Researcher: How can a binder grip a strand edge where hydrophobic side chains lie among arginines? That is the problem posed by this DUF5615 domain-containing protein from a Chloroflexota bacterium.

The target: MKFLVDENIAGSVTRLLQSQGHDVKVVQQAGLTGADDDTLIQMALEEGRIIVTHDKDFGAILHYPLKQHGGVILLRLHRPTPQNAVKALERVLATVSKDRIMGRVVVVEDARIRVSGERG

The starting minibinder: QRYRIILEREEDFDAFLAFILRYPVRNPRASPGRKTLEYEESDPADFIRNLDFLFENGFDFILDIL

Predicted complex (target, then binder):
Amino acid sequence: MKFLVDENIAGSVTRLLQSQGHDVKVVQQAGLTGADDDTLIQMALEEGRIIVTHDKDFGAILHYPLKQHGGVILLRLHRPTPQNAVKALERVLATVSKDRIMGRVVVVEDARIRVSGERG
Amino acid sequence: QRYRIILEREEDFDAFLAFILRYPVRNPRASPGRKTLEYEESDPADFIRNLDFLFENGFDFILDIL
Repeated sequence: MKFLVDENIAGSVTRLLQSQGHDVKVVQQAGLTGADDDTLIQMALEEGRIIVTHDKDFGAILHYPLKQHGGVILLRLHRPTPQNAVKALERVLATVSKDRIMGRVVVVEDARIRVSGERG
Repeated sequence: QRYRIILEREEDFDAFLAFILRYPVRNPRASPGRKTLEYEESDPADFIRNLDFLFENGFDFILDIL
């Protein structure tokens, strides 16, 4: 799978995804620091990338506009340590077929996964 | 392991319940007024099958790991 990882996501999350053979683009390393959320969403869609972020404002944007997106994994952990972020992402990837995240918003909490968005 | 699935829409809950009745799970408990189905599953393939049904149909849902 292909991912776009927000600059605030721990490096251990990126390494997990890379160790599993995924193509990972990190916002800061790609020169996208400061790009607005709509720009990131459009670029991720064009490149077939799933966005991984802690930014709860990202989820609010996706709730209102019925725009296409490549998929978003929003990590909303009580204690967002690098270790907990890795565990949360592992849970999603073990739970969901890789193609099924496309077009969906997946909110991951400590013991809960919430899936929403337009049918595919 | 015990799971709780909460469906956003009543129609989606009815469809998932019908699916679970055809492909049974352990110790199911349905709360139709809350659009909630709890059940136990130990086989990873069956767990994935149930979630694939939810995703394939485009349902909005919550999965609780109990």

Modeller: All structures and outcomes here are computed predictions, with no binding measured. Residues numbered up to 66 are the binder's, and higher ones the target's. Each mutant is built on and compared with the incumbent, the best design so far.

Researcher: What about F55Y, E56Y, G58T and D60E?

Modeller: Phe55 rests on target Val96, Arg100 and Val115, and Gly58 grazes Arg104 and Arg119. Glu56 and Asp60 form salt bridges with Arg100 and Arg104. Predicted binding is reduced. Tyr55 keeps the packing and Thr58 meets Arg119, but the salt bridges disappear, which may explain the loss.

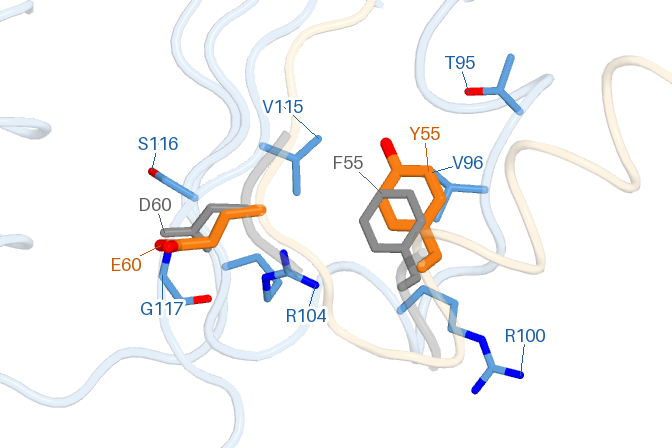
F55Y and D60E near target Val96, Arg100, Arg104 and Ser116, with old side chains gray, new ones orange and target residues blue. These views use one predicted model apiece and draw its polar contacts as dashes; some don't hold up in repeat predictions, and the text doesn't count them.

Researcher: And I6N, D52H, F61Y and L63F?

Modeller: Ile6 has no lasting target contact, and Asp52 hydrogen-bonds to Ser97. Phe61 and Leu63 meet Val115 and Ile113 through backbone pairing and packing. Predicted affinity decreases sharply, and no reliable pose emerges. Bulkier side chains may disturb the paired strands.

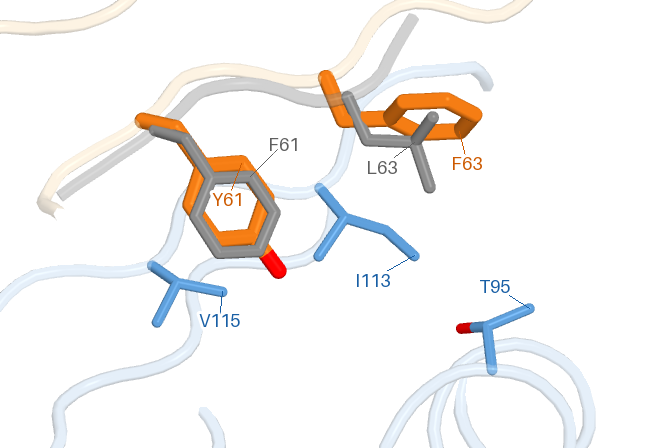
F61Y and L63F beside target Thr95, Ile113 and Val115.

Researcher: What do L51F, F55L and D64E do?

Modeller: Helix residues Leu51 and Phe55 lie against target Thr95 and Val96, while Asp64 pairs with Arg112. This is a large predicted loss. Reshaping the helix face might spoil its fit, but there are no dependable contacts to show why.

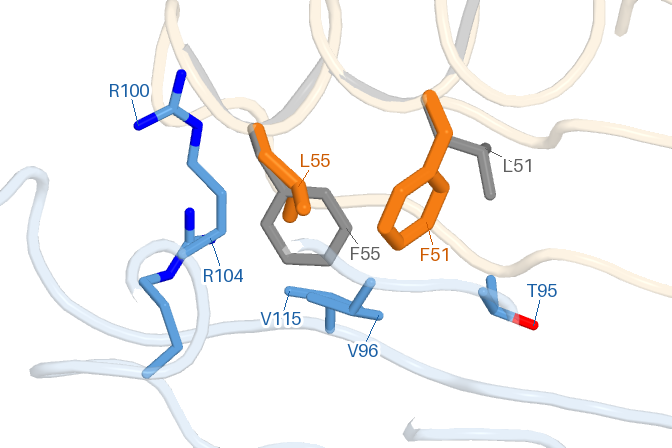
F55L and L51F overlaid on the earlier pose, near target Thr95, Val96 and Arg100.

Researcher: How about L51Y, N57Q and D60W?

Modeller: Leu51 touches Thr95, the Asn57 backbone bonds to Arg119, and loop residue Asp60 contacts Arg104 and Ser116. Predicted binding is greatly reduced, with placement uncertain. The added rings may be hard to accommodate.

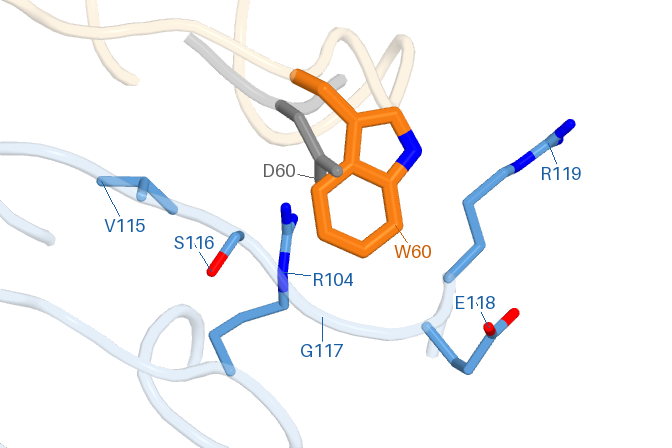
D60W overlaid on the earlier pose, near target Arg104, Ser116 and Gly117.

Researcher: What follows from F55I, E56Y, G58E and F59D?

Modeller: Phe55 and Glu56 engage Arg100, Gly58 brushes Arg104, and the Phe59 backbone bonds to Arg104. Predicted affinity decreases. The edited residues now reach these arginines through backbone hydrogen bonds, and binder Ile48 replaces Phe47 against Thr95. The shifted arrangement probably fails to repay the lost Phe55 packing and Glu56 salt bridge.

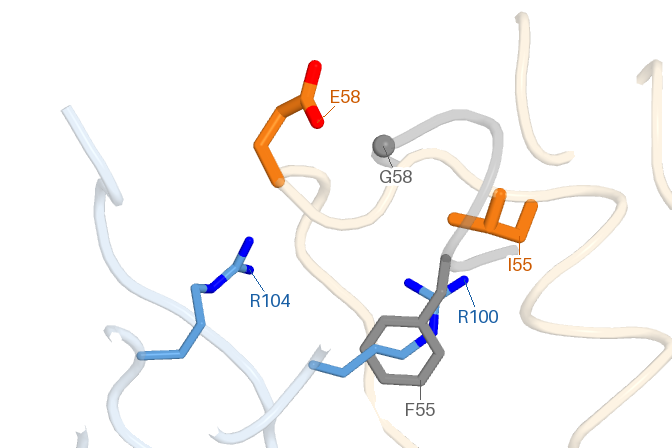
F55I and G58E near target Arg100 and Arg104, with the old binder overlaid on the new pose.

Researcher: And D52Y, F55Y, L63D and I65L?

Modeller: Asp52 bonds to Ser97 and Phe55 covers Val96, while strand residues Leu63 and Ile65 lean on Ile113 and Arg91. The predicted loss is large, leaving no trustworthy complex. Aspartate beside hydrophobic Ile113 is one suspect, since burying charge is costly.

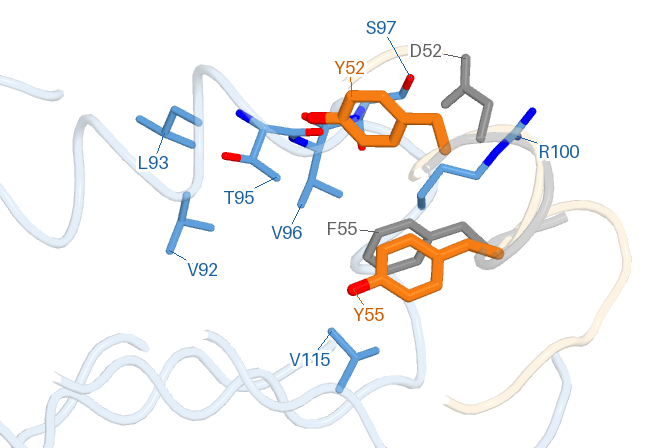
D52Y and F55Y overlaid on the earlier pose, near target Val96, Ser97 and Arg100.

Researcher: What about F47W, F59W, F61M and L63R?

Modeller: In order, the old residues contact Thr95, Arg104, Val115 and Ile113. Predicted affinity decreases steeply, and the pose is unresolved. Arg63 may suit neither a hydrophobic neighbour nor an already positive surface.

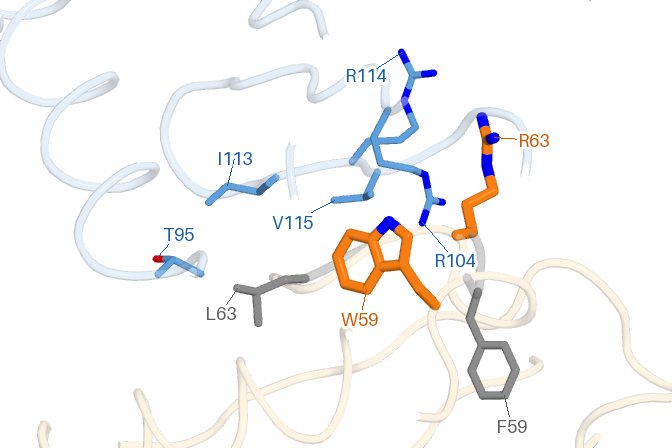
F59W and L63R overlaid on the earlier pose, near target Arg104, Ile113 and Arg114.

Researcher: How do F55M, N57Q, I62L and L63Q fare?

Modeller: Phe55 sits on Val96, and Asn57 bonds to Arg119. Ile62 lies along Arg112 and Arg114, and Leu63 against Ile113. Predicted binding is much reduced, without a convincing pose. Flexible methionine and polar glutamine could loosen the hydrophobic packing.

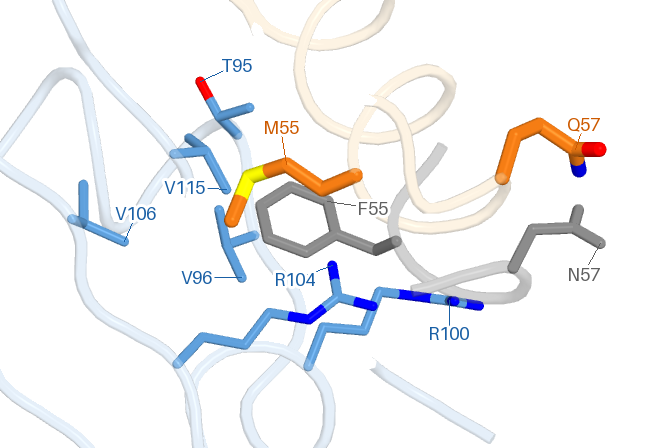
F55M and N57Q with target Val96, Arg100 and Arg104.

Researcher: And F59H, D60A and F61I?

Modeller: Phe59 and Asp60 hold Arg104, by backbone and charge respectively, and Phe61 meets Val115. A large predicted loss follows, with docking uncertain. Replacing both phenylalanines may unsettle the loop leading into the pairing strand.

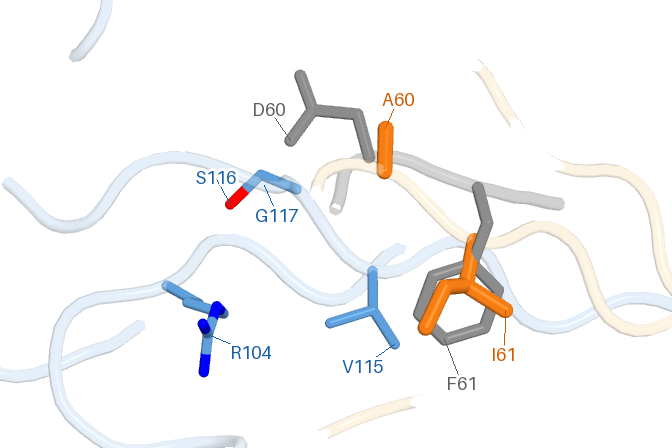
D60A and F61I near target Arg104, Val115 and Ser116.

Researcher: What happens with N57V, G58H and D64N?

Modeller: Asn57 and Gly58 sit by Arg119 where the helix ends, and Asp64 pairs with Arg112. Predicted affinity decreases greatly, and no clear binding mode remains. The turn may need glycine's flexibility, and asparagine cannot form a salt bridge.

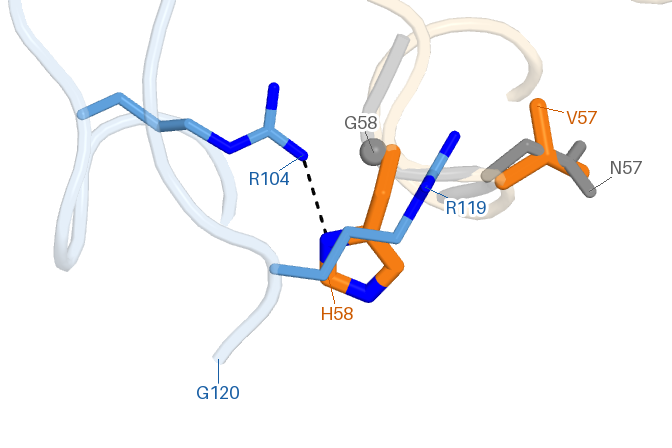
G58H and N57V near target Arg104, Arg119 and Gly120.

Researcher: How about I6M, L51Q and F61Y?

Modeller: Ile6 lacks a steady target partner, Leu51 touches Thr95, and Phe61 touches Val115. Predicted binding is strongly reduced, so the start remains the incumbent. The pose is unreliable, but polar groups on this hydrophobic face are a plausible cause.

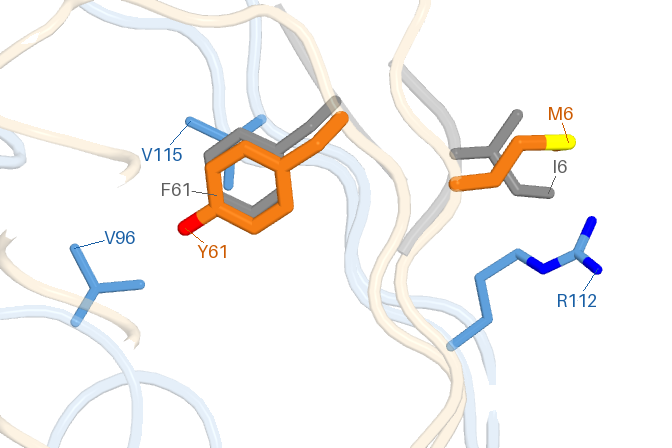
F61Y and I6M with target Val96, Arg112 and Val115.

Researcher: And Y39W, F55L and I65F?

Modeller: Tyr39 makes no steady target contact, and Phe55 covers Val96, Arg100 and Val115. Ile65 touches Arg91 and pairs backbones with Ala111. This is a predicted gain, and the mutant becomes the incumbent. Phe65 keeps those contacts and reaches Ile113, which Leu63 stops packing against. Leu55 gives up Val115 but adds a backbone bond to Arg104, while Trp39 stays off the interface. The new ring's wider coverage may help, though no edit is isolated. Evidently Leu55 is tolerable in this combination.

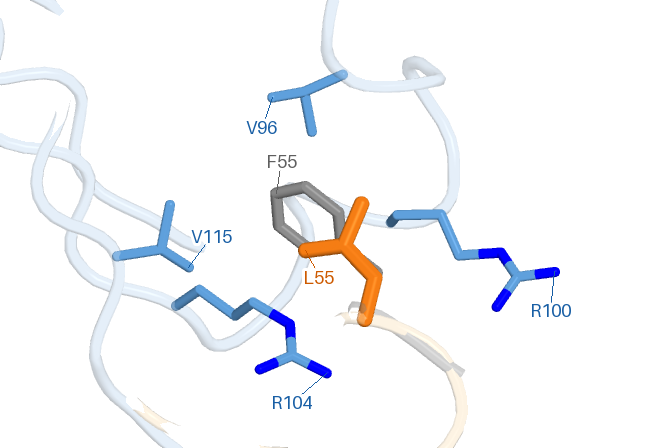
F55L among target Val96, Arg100, Arg104 and Val115.

Researcher: What do R9D, E56D, L63I and D64F do?

Modeller: Arg9 has no stable target partner, and Glu56 now only grazes Arg100. Leu63 pairs backbones with Ile113, and Asp64 bridges to Arg112. Predicted affinity decreases. Salt bridges appear at Arg100 and Arg114, and Ile63 packs against Ile113. However, Phe64 merely rests on Arg112 and Leu55 leaves Val96, which may outweigh those additions.

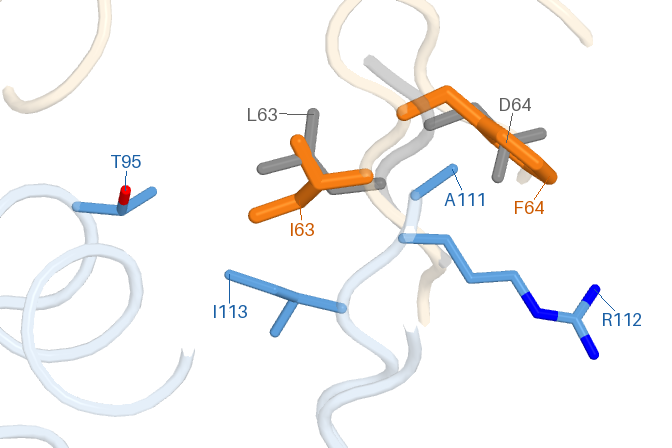
L63I and D64F near target Ala111, Arg112 and Ile113.

Researcher: What about F47Y, L55D and D64V?

Modeller: Phe47 touches Thr95, Leu55 lies on Val96 and Arg100, and Asp64 pairs with Arg112. The predicted loss is severe, with no credible pose. Putting charge into a packing position while removing it from a salt bridge probably suits neither site.

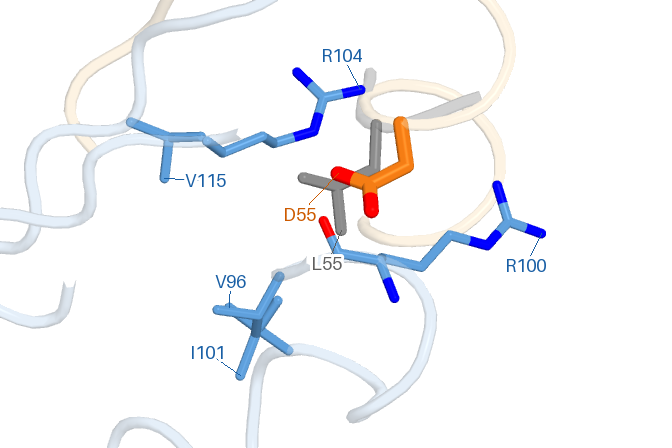
L55D overlaid on the earlier pose, near target Val96, Arg100 and Arg104.

Researcher: And E8D, I48A, L51I and I62W?

Modeller: Glu8 and Ile48 lack steady target contacts, Leu51 skims Thr95, and Ile62 lies on Arg112 and Arg114. Predicted binding is improved, making this the incumbent. Trp62 spans Glu109, Arg112, Ile113 and Arg114. Asp8 forms a salt bridge with Arg114, as does unedited Asp12 with Arg119, while Ala48 and Ile51 stay marginal. A broad ring against arginines, with acids nearby, plausibly explains the gain, though the edits cannot be separated.

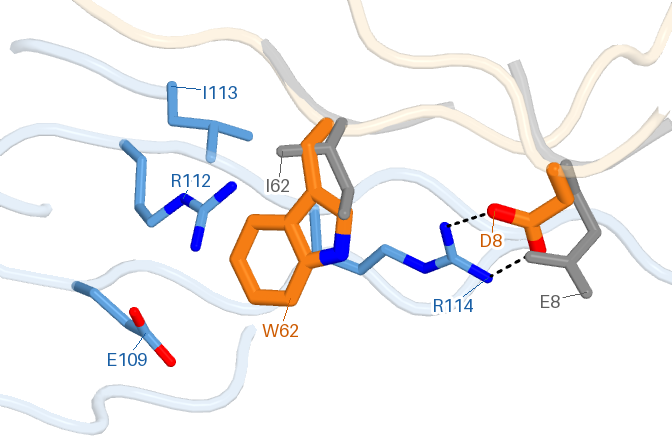
I62W and E8D with target Glu109, Arg112, Ile113 and Arg114.

Researcher: How do D8E, D60L, F61Y and L63M fare?

Modeller: Asp8 pairs with Arg114, and Asp60 now touches Ser116 and bonds to the Gly117 backbone. Phe61 and Leu63 pair with Val115 and Ile113. Predicted affinity decreases drastically, and placement becomes uncertain. Leucine's side chain cannot hydrogen-bond, and Tyr61 again accompanies a large loss, so either may contribute.

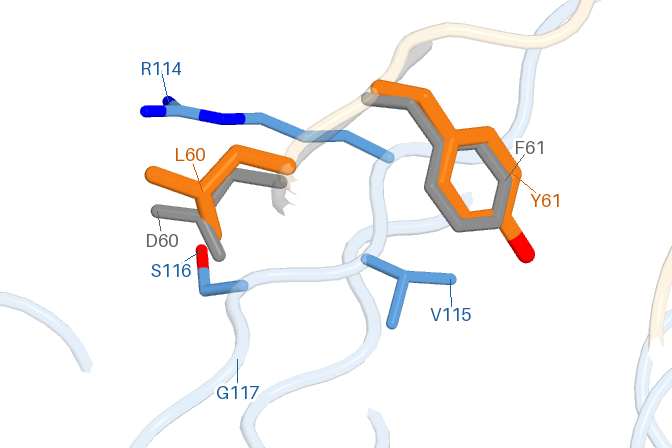
D60L and F61Y near target Val115, Ser116 and Gly117.

Researcher: Which design is best overall?

Modeller: The incumbent carrying E8D, Y39W, I48A, L51I, F55L, I62W and I65F, a large predicted gain over the start.

Its sequence: QRYRIILDREEDFDAFLAFILRYPVRNPRASPGRKTLEWEESDPADFARNIDFLLENGFDFWLDFL

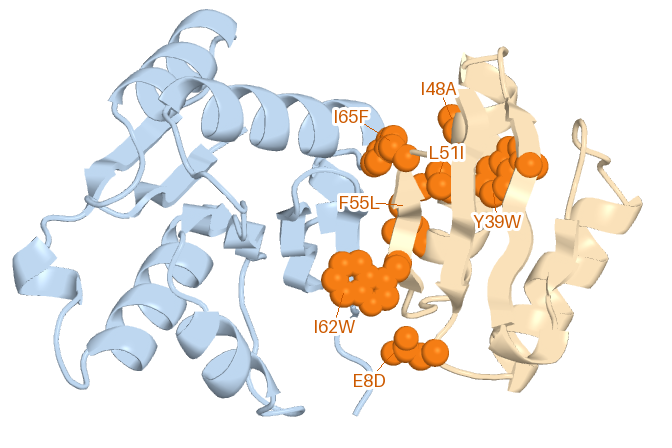
The final complex, with the target pale blue, the binder pale orange and side chains that differ from the start as orange spheres.

Researcher: What does this target want from a binder?

Modeller: The predictions favor a strand whose backbone at positions 61, 63 and 65 pairs with target Val115, Ile113 and Ala111. Phe61 and Phe65 cover the hydrophobic residues, and Trp62 lies across Arg112 and Arg114. On the helix, nonpolar Phe47 and Leu55 rest against Thr95 and Arg100. Acids at 8, 12, 56 and 64 meet Arg114, Arg119, Arg100 and Arg112, while Asp60 bonds to Gly117.

Because edits came in groups, the cautions are tentative. The predictions favor keeping Gly58, Asp60, Phe61, Leu63 and Asp64, and avoiding charge at 55 and 63. Even on this arginine-rich surface, extra salt bridges are not expected to guarantee tighter binding when existing contacts are given up.